# A nanobody against a bacterial phosphoesterase

The target is a phosphoesterase from Pseudomonadota, and the sequence shown may be just one domain of it.

Target sequence: MLVGIVSDIHCQAGALAVALERMGPIDRLFALGDIIDQSRFSAEVVRTLRARDAVVLRGNHDESFLCGPGAAARRAAVAEQDDLTWLETRPDRAALTLEGKRLLLVHSTPWPSDHAYVTPAHPLFPRFAEADADIVLYGHTHEPVVRRLGGMLVVNPGSIGHGRPTDTGFVRSFALLDLPKGEARIVDLD

The binding site is mostly loops. It includes the target's stretch from Ser113 to Leu124, which carries Tyr117, and a histidine-rich area around His10, His61, His142 and His162, with Asp34 and Phe170 nearby.

Starting nanobody: QVQLVQSGGGLVQAGGSLRLSCAASVRVSSLDQVGWYRQAPGKQRELVADITGRGGRFYADSGKGRFTISRDNAKNTVYLQMNRLKPEDTAVYYCHAILDSGRILDAWGQGTQVTVSS

Computed backbone of the complex, before any changes:
């Protein structure tokens, strides 16, 4: 089973389309939140994820969009109300078992952190191992990660929308997860 | 771009207190995470404390119970209050900020020397 993993799309429907083409055939698609921006909506991103029957989380920008910061954009998107309702009903986390592996999907952290930015360099990164899962998938930081913490695999696909800073510019990425092997790799788009 | 200007370091005797300040070129309420790091000679830079835009706080074991991070929106400044200082707290202290406007940008302050004499 091959799982495609994207995160932090930030309304970039073109980037999502490129990522899906580069993935090729996959069995499941996960989107780990920040589908849209706090003050901008993309019906095209939402519809693409819905058409793929993706498992989709809300991130901090999706939450902000659904509150005060997004009020004007929500009023402007009234003709797209079905897509807005779908986004509003997305969970902030998901737990599932695939090929005998227990997966936890979160936007930021498995514990209550109010969307802390936890990269492998952060002292709280080892706390990911406290999750009751074999594999933890997270986003939010835009920094791609494939790291083992004892018997647990931790994966961050990076950002498909804006990427991560490098010496030569921003590099966008997604991840592929191979089950039941429990192996992941990062694929750069740039 | 985010620019960070630090102040408040210096020399203090063991058991004393210092407050470090980090002023931002943008509204501090718009920063999604601000942290304090320190680097002693010959050591790697380590996180001491951080605070998220929603007020979540982390303290490293080295300063837990002695250090307090806070955000003052009116003064546009993030503080690190350091109490009961020890000689091993001697380091250059750096503030670090994350701004997530969809694209994540980060910035480092210029560094501030803290020296704790025995």
């Amino acid at each position: 089973m091959l799982v495609g993993i994207v995160s932090d799309i930030h309304c970039q429907a073109g980037a999502l389309a490129v990522a899906l083409e580069r993935m090729g055939p996959i069995d499941r698609l996960f989107a780990l939140g920040d589908i849209i921006d706090q003050s901008r909506f993309s019906a095209e991103v939402v519809r693409t994820l819905r058409a793929r029957d993706a498992v989709v989380l809300r991130g901090n920008h999706d939450e902000s969009f659904l509150c005060g910061p997004g009020a004007a954009a929500r009023r402007a998107a009234v003709a797209e109300q079905d897509d807005l309702t779908w986004l509003e009903t997305r969970p902030d986390r998901a737990a599932l078992t695939l090929e005998g592996k227990r997966l936890l999907l979160v936007h930021s952290t498995p514990w209550p952190s109010d969307h802390a930015y936890v990269t492998p360099a952060h002292p709280l990164f080892p706390r990911f191992a406290e999750a009751d899962a074999d594999i933890v998938l997270y986003g939010h930081t835009h920094e791609p990660v494939v790291r083992r913490l004892g018997g647990m695999l931790v994966v961050n696909p990076g950002s498909i929308g804006h990427g991560r800073p490098t010496d030569t510019g921003f590099v966008r990425s997604f991840a592929l997860l191979d089950l039941p092997k429990g192996e992941a790799r990062i694929v750069d788009l740039d | 771009q985010v620019q960070l200007v630090q102040s408040g370091g210096g020399l203090v005797q063991a058991g004393g207190s210092l407050r470090l300040s980090c002023a931002a070129s943008v509204r501090v309420s718009s920063l999604d995470q601000v942290g304090w790091y320190r680097q002693a000679p010959g050591k790697q830079r380590e996180l001491v404390a951080d605070i998220t835009g929603r007020g979540g706080r982390f303290y490293a074991d080295s300063g837990k119970g002695r250090f307090t991070i806070s955000r003052d929106n009116a003064k546009n400044t993030v503080y690190l209050q350091m109490n009961r200082l020890k000689p091993e707290d001697t380091a250059v202290y750096y503030c670090h900020a994350i701004l997530d406007s969809g694209r994540i940008l980060d910035a480092w302050g210029q560094g501030t020397q803290v020296t704790v004499s025995s």

Residues are numbered sequentially along each chain, not by an antibody scheme. Every structure and binding outcome here comes from prediction rather than measurement. Each step mutates the working design, the best so far, and is compared with it.

## The binder's loops around target Tyr117

Step 1. After D32G and I98V, the predicted affinity is lower. Binder Asp32 in CDR1 and Ile98 in CDR3 both rest against target Tyr117. Valine keeps that contact, but glycine has no side chain to offer. Less coverage of the ring probably outweighs new hydrogen bonds elsewhere, and both mutations are dropped.

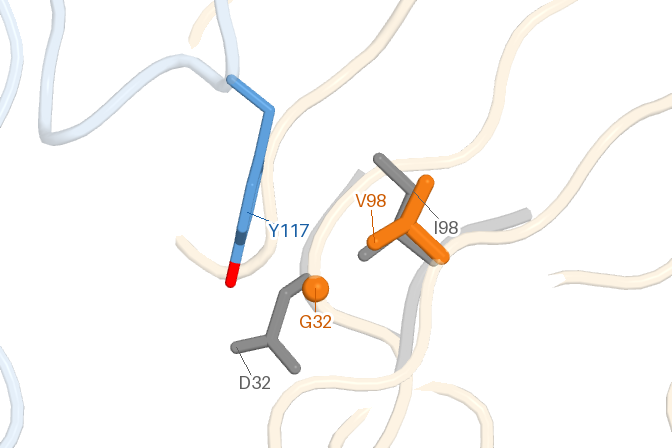
D32G and I98V beside target Tyr117, with old side chains in gray, new ones in orange and target residues in blue. Each close-up shows one of several predicted models, with close polar atoms joined by dashes; the text goes by what most predictions agree on, which may be fewer bonds.

Step 2. Following T52V, R54Y and R103F, the binder is predicted to bind more weakly. In CDR2, Val52 still touches target Ala116, while Phe103 in CDR3 keeps arginine's contacts with target His162 and Phe170. Tyr54 gives up a salt bridge to target Glu63 and packing on Asp114 and His115, gaining a backbone hydrogen bond with Asp114. That trade may contribute, but no mutation is isolated, and none is kept.

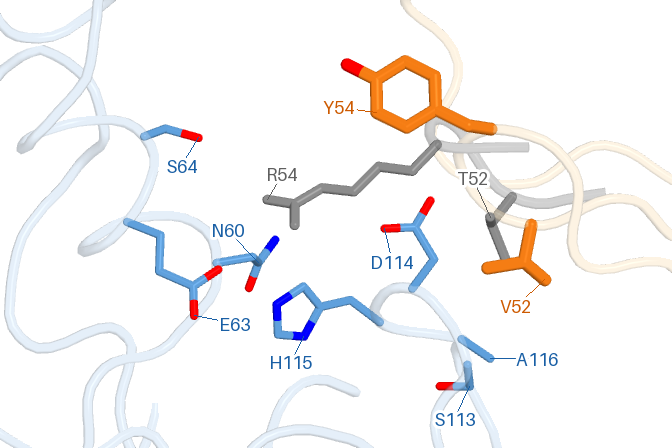
T52V and R54Y near target Glu63, Asp114, His115 and Ala116.

Step 3. R54N with G102L is expected to weaken the complex greatly, and the pair is discarded. No reliable binding arrangement emerges. Asparagine cannot reproduce binder Arg54's salt bridge, and leucine adds bulk where binder Gly102 makes a backbone hydrogen bond with target His10. Either could be responsible.

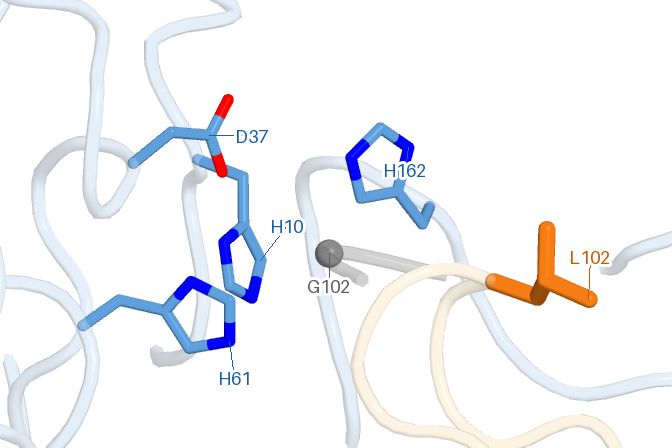
G102L, laid onto the earlier pose, with target His10, Asp37, His61 and His162.

## CDR3 and the target's histidines

Step 4. After S101T and I104L, the predicted affinity is higher. Binder Thr101 grazes target Asp37 as well as the His61 that serine brushed. Leu104 meets the same target residues as isoleucine: Tyr117, Thr141 and His142. Binder Asp100 stops packing against Tyr117. The contacts do not explain the gain, though a subtly better fit is plausible. Both mutations enter the working design.

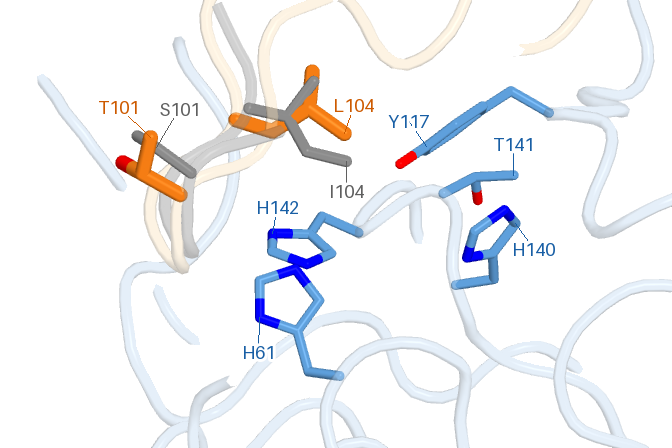
S101T and I104L among target His61, Tyr117, Thr141 and His142.

Step 5. Following R103L and L104D, the binder is predicted to bind far more weakly. Binder Leu103 only skims target Phe170, and Asp104 makes no lasting contact. Binder Asp100 also loses its hydrogen bond to target Tyr117, although positions 32 and 52 gain bonds. Burying a carboxylate where leucine sat is likely to be costly. The working design stands.

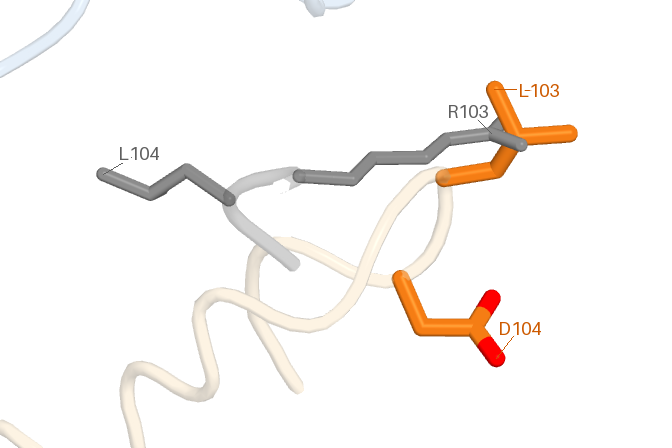
R103L and L104D, with the old binder laid onto the new pose and no target residue close enough to draw.

## CDR2 and CDR3 on either side of the site

Step 6. G56R, F58Y and G102A together are expected to weaken the complex sharply, and all are dropped. The complex can no longer be modelled with confidence. Beforehand, binder Phe58 lies against target His122, Pro123 and Leu124, Gly56 skirts target Ser113 and Asp114, and Gly102 sits near the histidines. Every mutation adds bulk, so crowding is one possible cause.

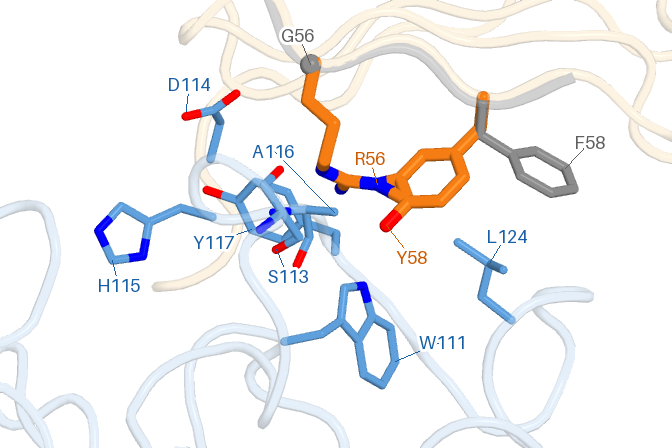
G56R and F58Y, laid onto the earlier pose, near target Ser113, Asp114 and Leu124.

Step 7. After R54H and R103I, the predicted affinity is higher, and both are carried forward. Binder His54 forgoes the salt bridge to target Glu63 but packs against Asp114 and makes a backbone hydrogen bond with it. Binder Thr52 now bonds to Asp114 too. Ile103 keeps the contacts with target His162 and Phe170, rings that plausibly suit a nonpolar partner. The salt bridge thus appears dispensable, so its loss alone is a poor explanation for steps 2 and 3.

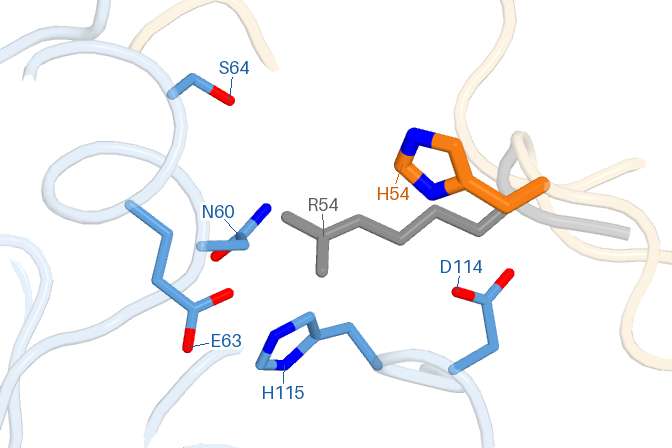
R54H near target Glu63, Asp114 and His115.

Step 8. Following G56S and D100I, the binder is predicted to bind far more weakly, with no dependable placement. Binder Asp100 lies near the like charge of target Asp34, but it also hydrogen-bonds to target Tyr117 and, through a backbone bond, to His61. Isoleucine removes the repulsion along with all side-chain hydrogen bonding. Serine at 56, beside target Asp114, may also matter. Neither is kept.

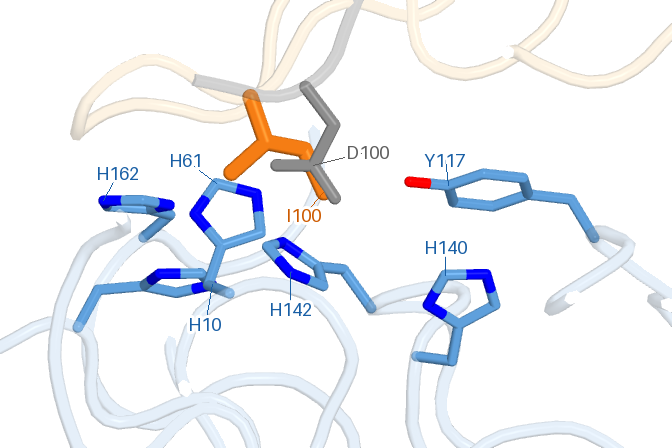
D100I among target His10, His61, Tyr117 and His142.

Step 9. T52H, I98M and D100Y are expected to weaken the complex severely, and are set aside. No convincing complex forms in the model. Binder Thr52 had bonded to target Asp114 and touched Ala116, while Ile98 and Asp100 engaged target Tyr117. Larger or longer side chains may not fit these places.

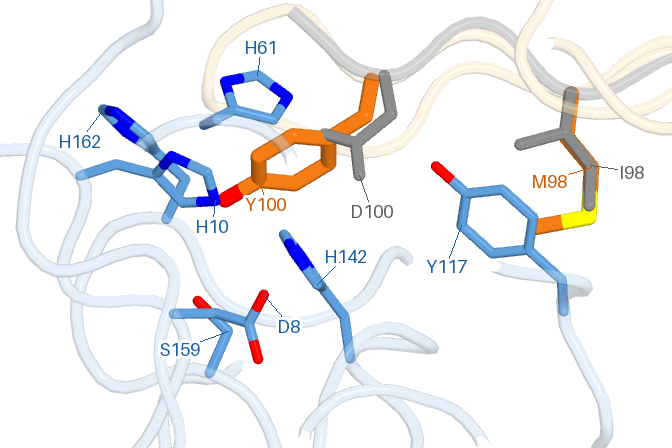
I98M and D100Y, laid onto the earlier pose, with target His10, His61 and Tyr117.

## The tip of CDR3

Step 10. After G102R and I103L, the predicted affinity is much lower, and the binder's position becomes uncertain. Binder Gly102 makes only light contact with target His10, Asp37, His61, His142 and His162, but having so many neighbours suggests little room for arginine. Leucine also reshapes the side chain facing target Phe170. Both are rejected.

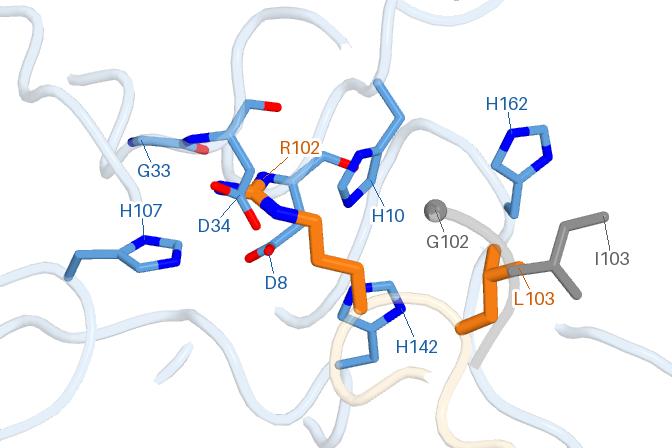
G102R and I103L, laid onto the earlier pose, near target His10, Asp34, His142 and His162.

Step 11. Following D100M and T101I, the binder is predicted to bind much more weakly, without a trustworthy pose. Two polar binder residues next to target His61 become hydrophobic, which probably leaves polar target groups without partners. The working design is unchanged.

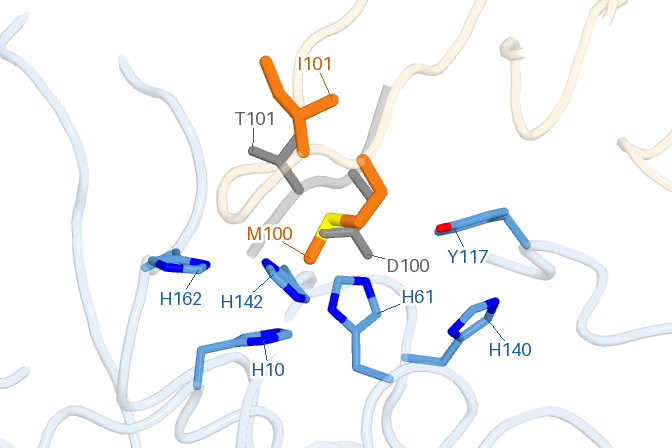
D100M and T101I with target His10, His61, Tyr117 and His142.

Step 12. G102R with L104Y is expected to weaken the complex greatly, and the pair is dropped. The model cannot place the binder reliably. Tyrosine is bulkier than the binder leucine lying against target Tyr117 and His142, but the Arg102 shared with step 10 is also a suspect.

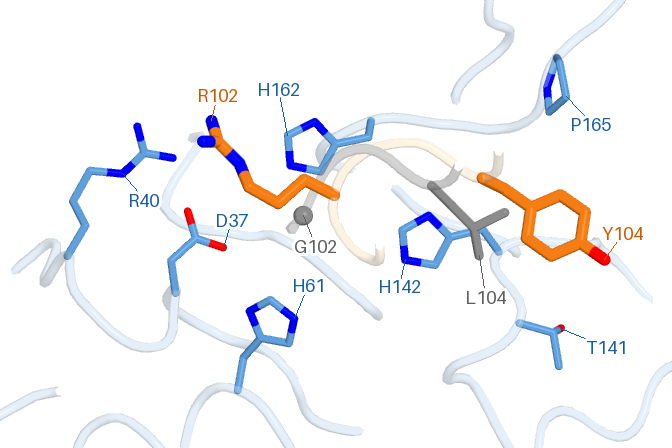
G102R and L104Y near target Asp37, His61, Thr141 and His142.

Step 13. After Q33K, T52N and D100Q, the predicted affinity is far lower, with no well-defined arrangement. Binder Gln33 had packed against target Tyr117 and bonded to its backbone, while Thr52 bonded to target Asp114. Gln100 stays polar but is longer and neutral, so polarity alone may not suffice there, though the other mutations cloud that inference. None is retained.

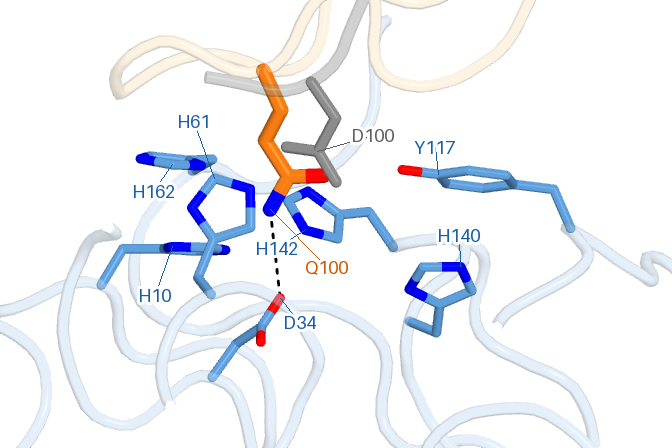
D100Q among target Asp34, His61, Tyr117 and His142.

Step 14. Following T101H and L104I, the binder is predicted to bind far more weakly, and both are discarded. Binder His101 brushes target His61 but no longer Asp37. Ile104 touches target Tyr117, Thr141 and His142, as it did at the start, and binder Thr52 and Asp100 even gain contacts. The contacts do not account for so large a drop.

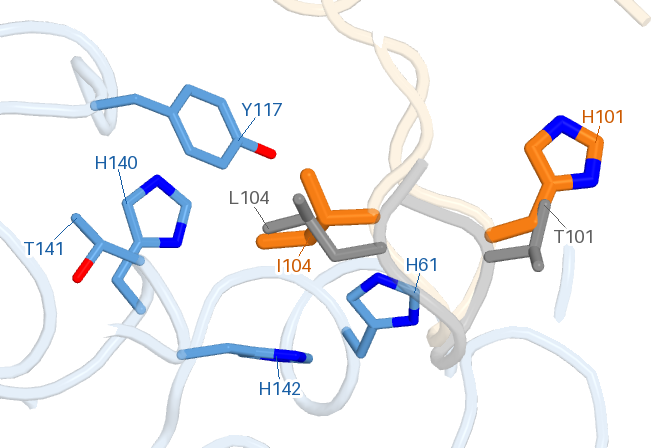
T101H and L104I beside target His61, Tyr117, Thr141 and His142.

## From the target's His122 loop back to Tyr117

Step 15. D50Y, H54R and F58Y are expected to weaken the complex. Binder Tyr50 swaps a hydrogen bond with target His122 for one with the Ser113 backbone, and packs against Ala116. Arg54 forms salt bridges to target Glu63 and Asp114. However, Tyr58 keeps only target Leu124, and the binder's framework Leu47 loses His122. Letting go of that loop probably costs more than the salt bridges return, and the mutations are dropped.

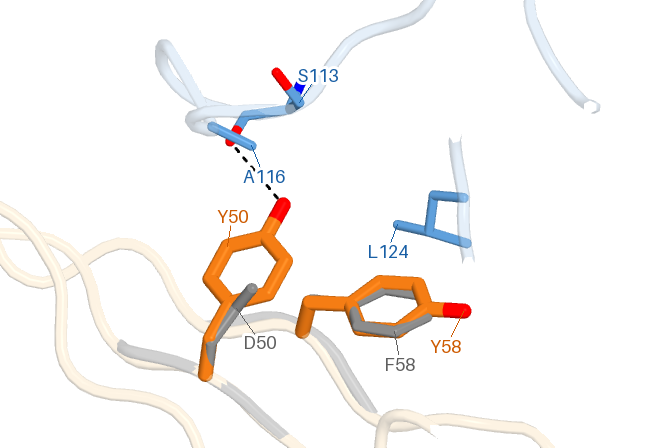
D50Y and F58Y near target Ser113, Ala116 and Leu124, with the old binder laid onto the new pose.

Step 16. After D100L, G102A and L104V, the predicted affinity is much lower, and no credible pose remains. The binder loses the aspartate that bonds to target Tyr117, gains a methyl near the histidines, and shortens the side chain against target His142. Any of these could contribute, and none is kept.

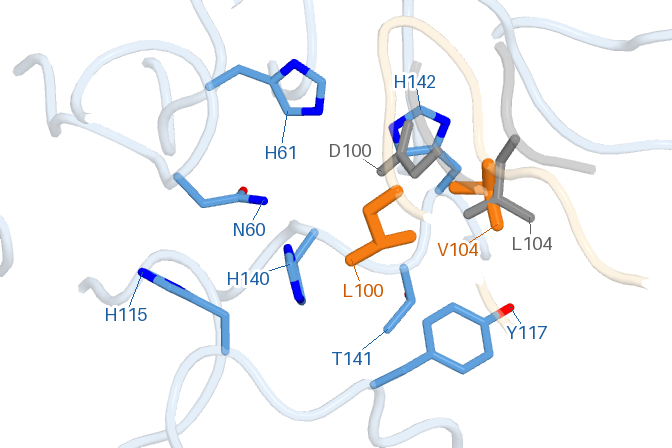
D100L and L104V with target His61, Tyr117, Thr141 and His142.

Step 17. Following D32N, L99Y and D106H, the binder is predicted to bind more strongly, and all three are kept. Binder Asn32 still rests against target Tyr117, Tyr99 has no persistent target contact, like the leucine before it, and His106 grazes target Pro165. Binder Thr52 and Leu104 add packing on target Asp114 and Thr141, respectively. Removing two negative charges may help beside an acidic site, or the loops may settle better.

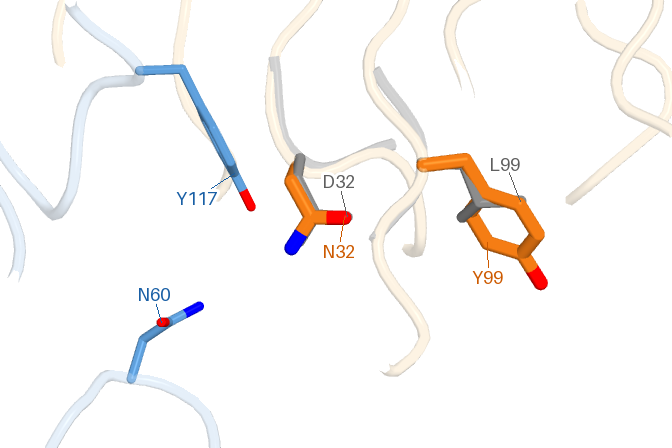
D32N and L99Y near target Asn60 and Tyr117.

## The whole interface

The best design is the one from step 17, carrying D32N, R54H, L99Y, S101T, R103I, I104L and D106H. It is predicted to bind far better than the starting nanobody, with a confidently modelled interface.

Final nanobody: QVQLVQSGGGLVQAGGSLRLSCAASVRVSSLNQVGWYRQAPGKQRELVADITGHGGRFYADSGKGRFTISRDNAKNTVYLQMNRLKPEDTAVYYCHAIYDTGILLHAWGQGTQVTVSS

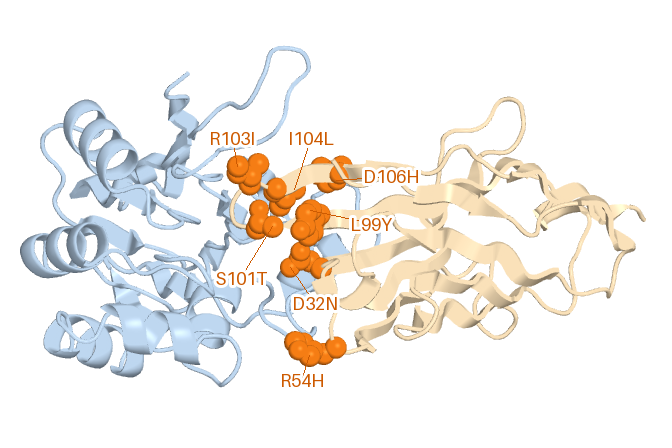
The final complex, with the target in pale blue, the binder in pale orange and side chains that differ from the start as orange spheres.

Because mutations always came in groups, preferences at single positions are inferences. The predictions favor surrounding target Tyr117 with binder Asn32, Gln33 and the aliphatic Ile98 and Leu104. They favor Thr52 and His54 as hydrogen-bonding partners for target Asp114, and nonpolar Ile103 against target His162 and Phe170. The target's His122 loop seems best held by binder Leu47, Asp50 and Phe58.

At the tip of CDR3, the predictions favor aspartate at 100 despite the nearby target Asp34, a small polar residue such as threonine at 101, and glycine at 102. Every variant replacing binder Asp100 or Gly102 lost its modelled pose, as did both that replaced Gly56. They argue against added bulk at these positions, a charge at 104, and salt bridges gained at the expense of the target's His122 loop.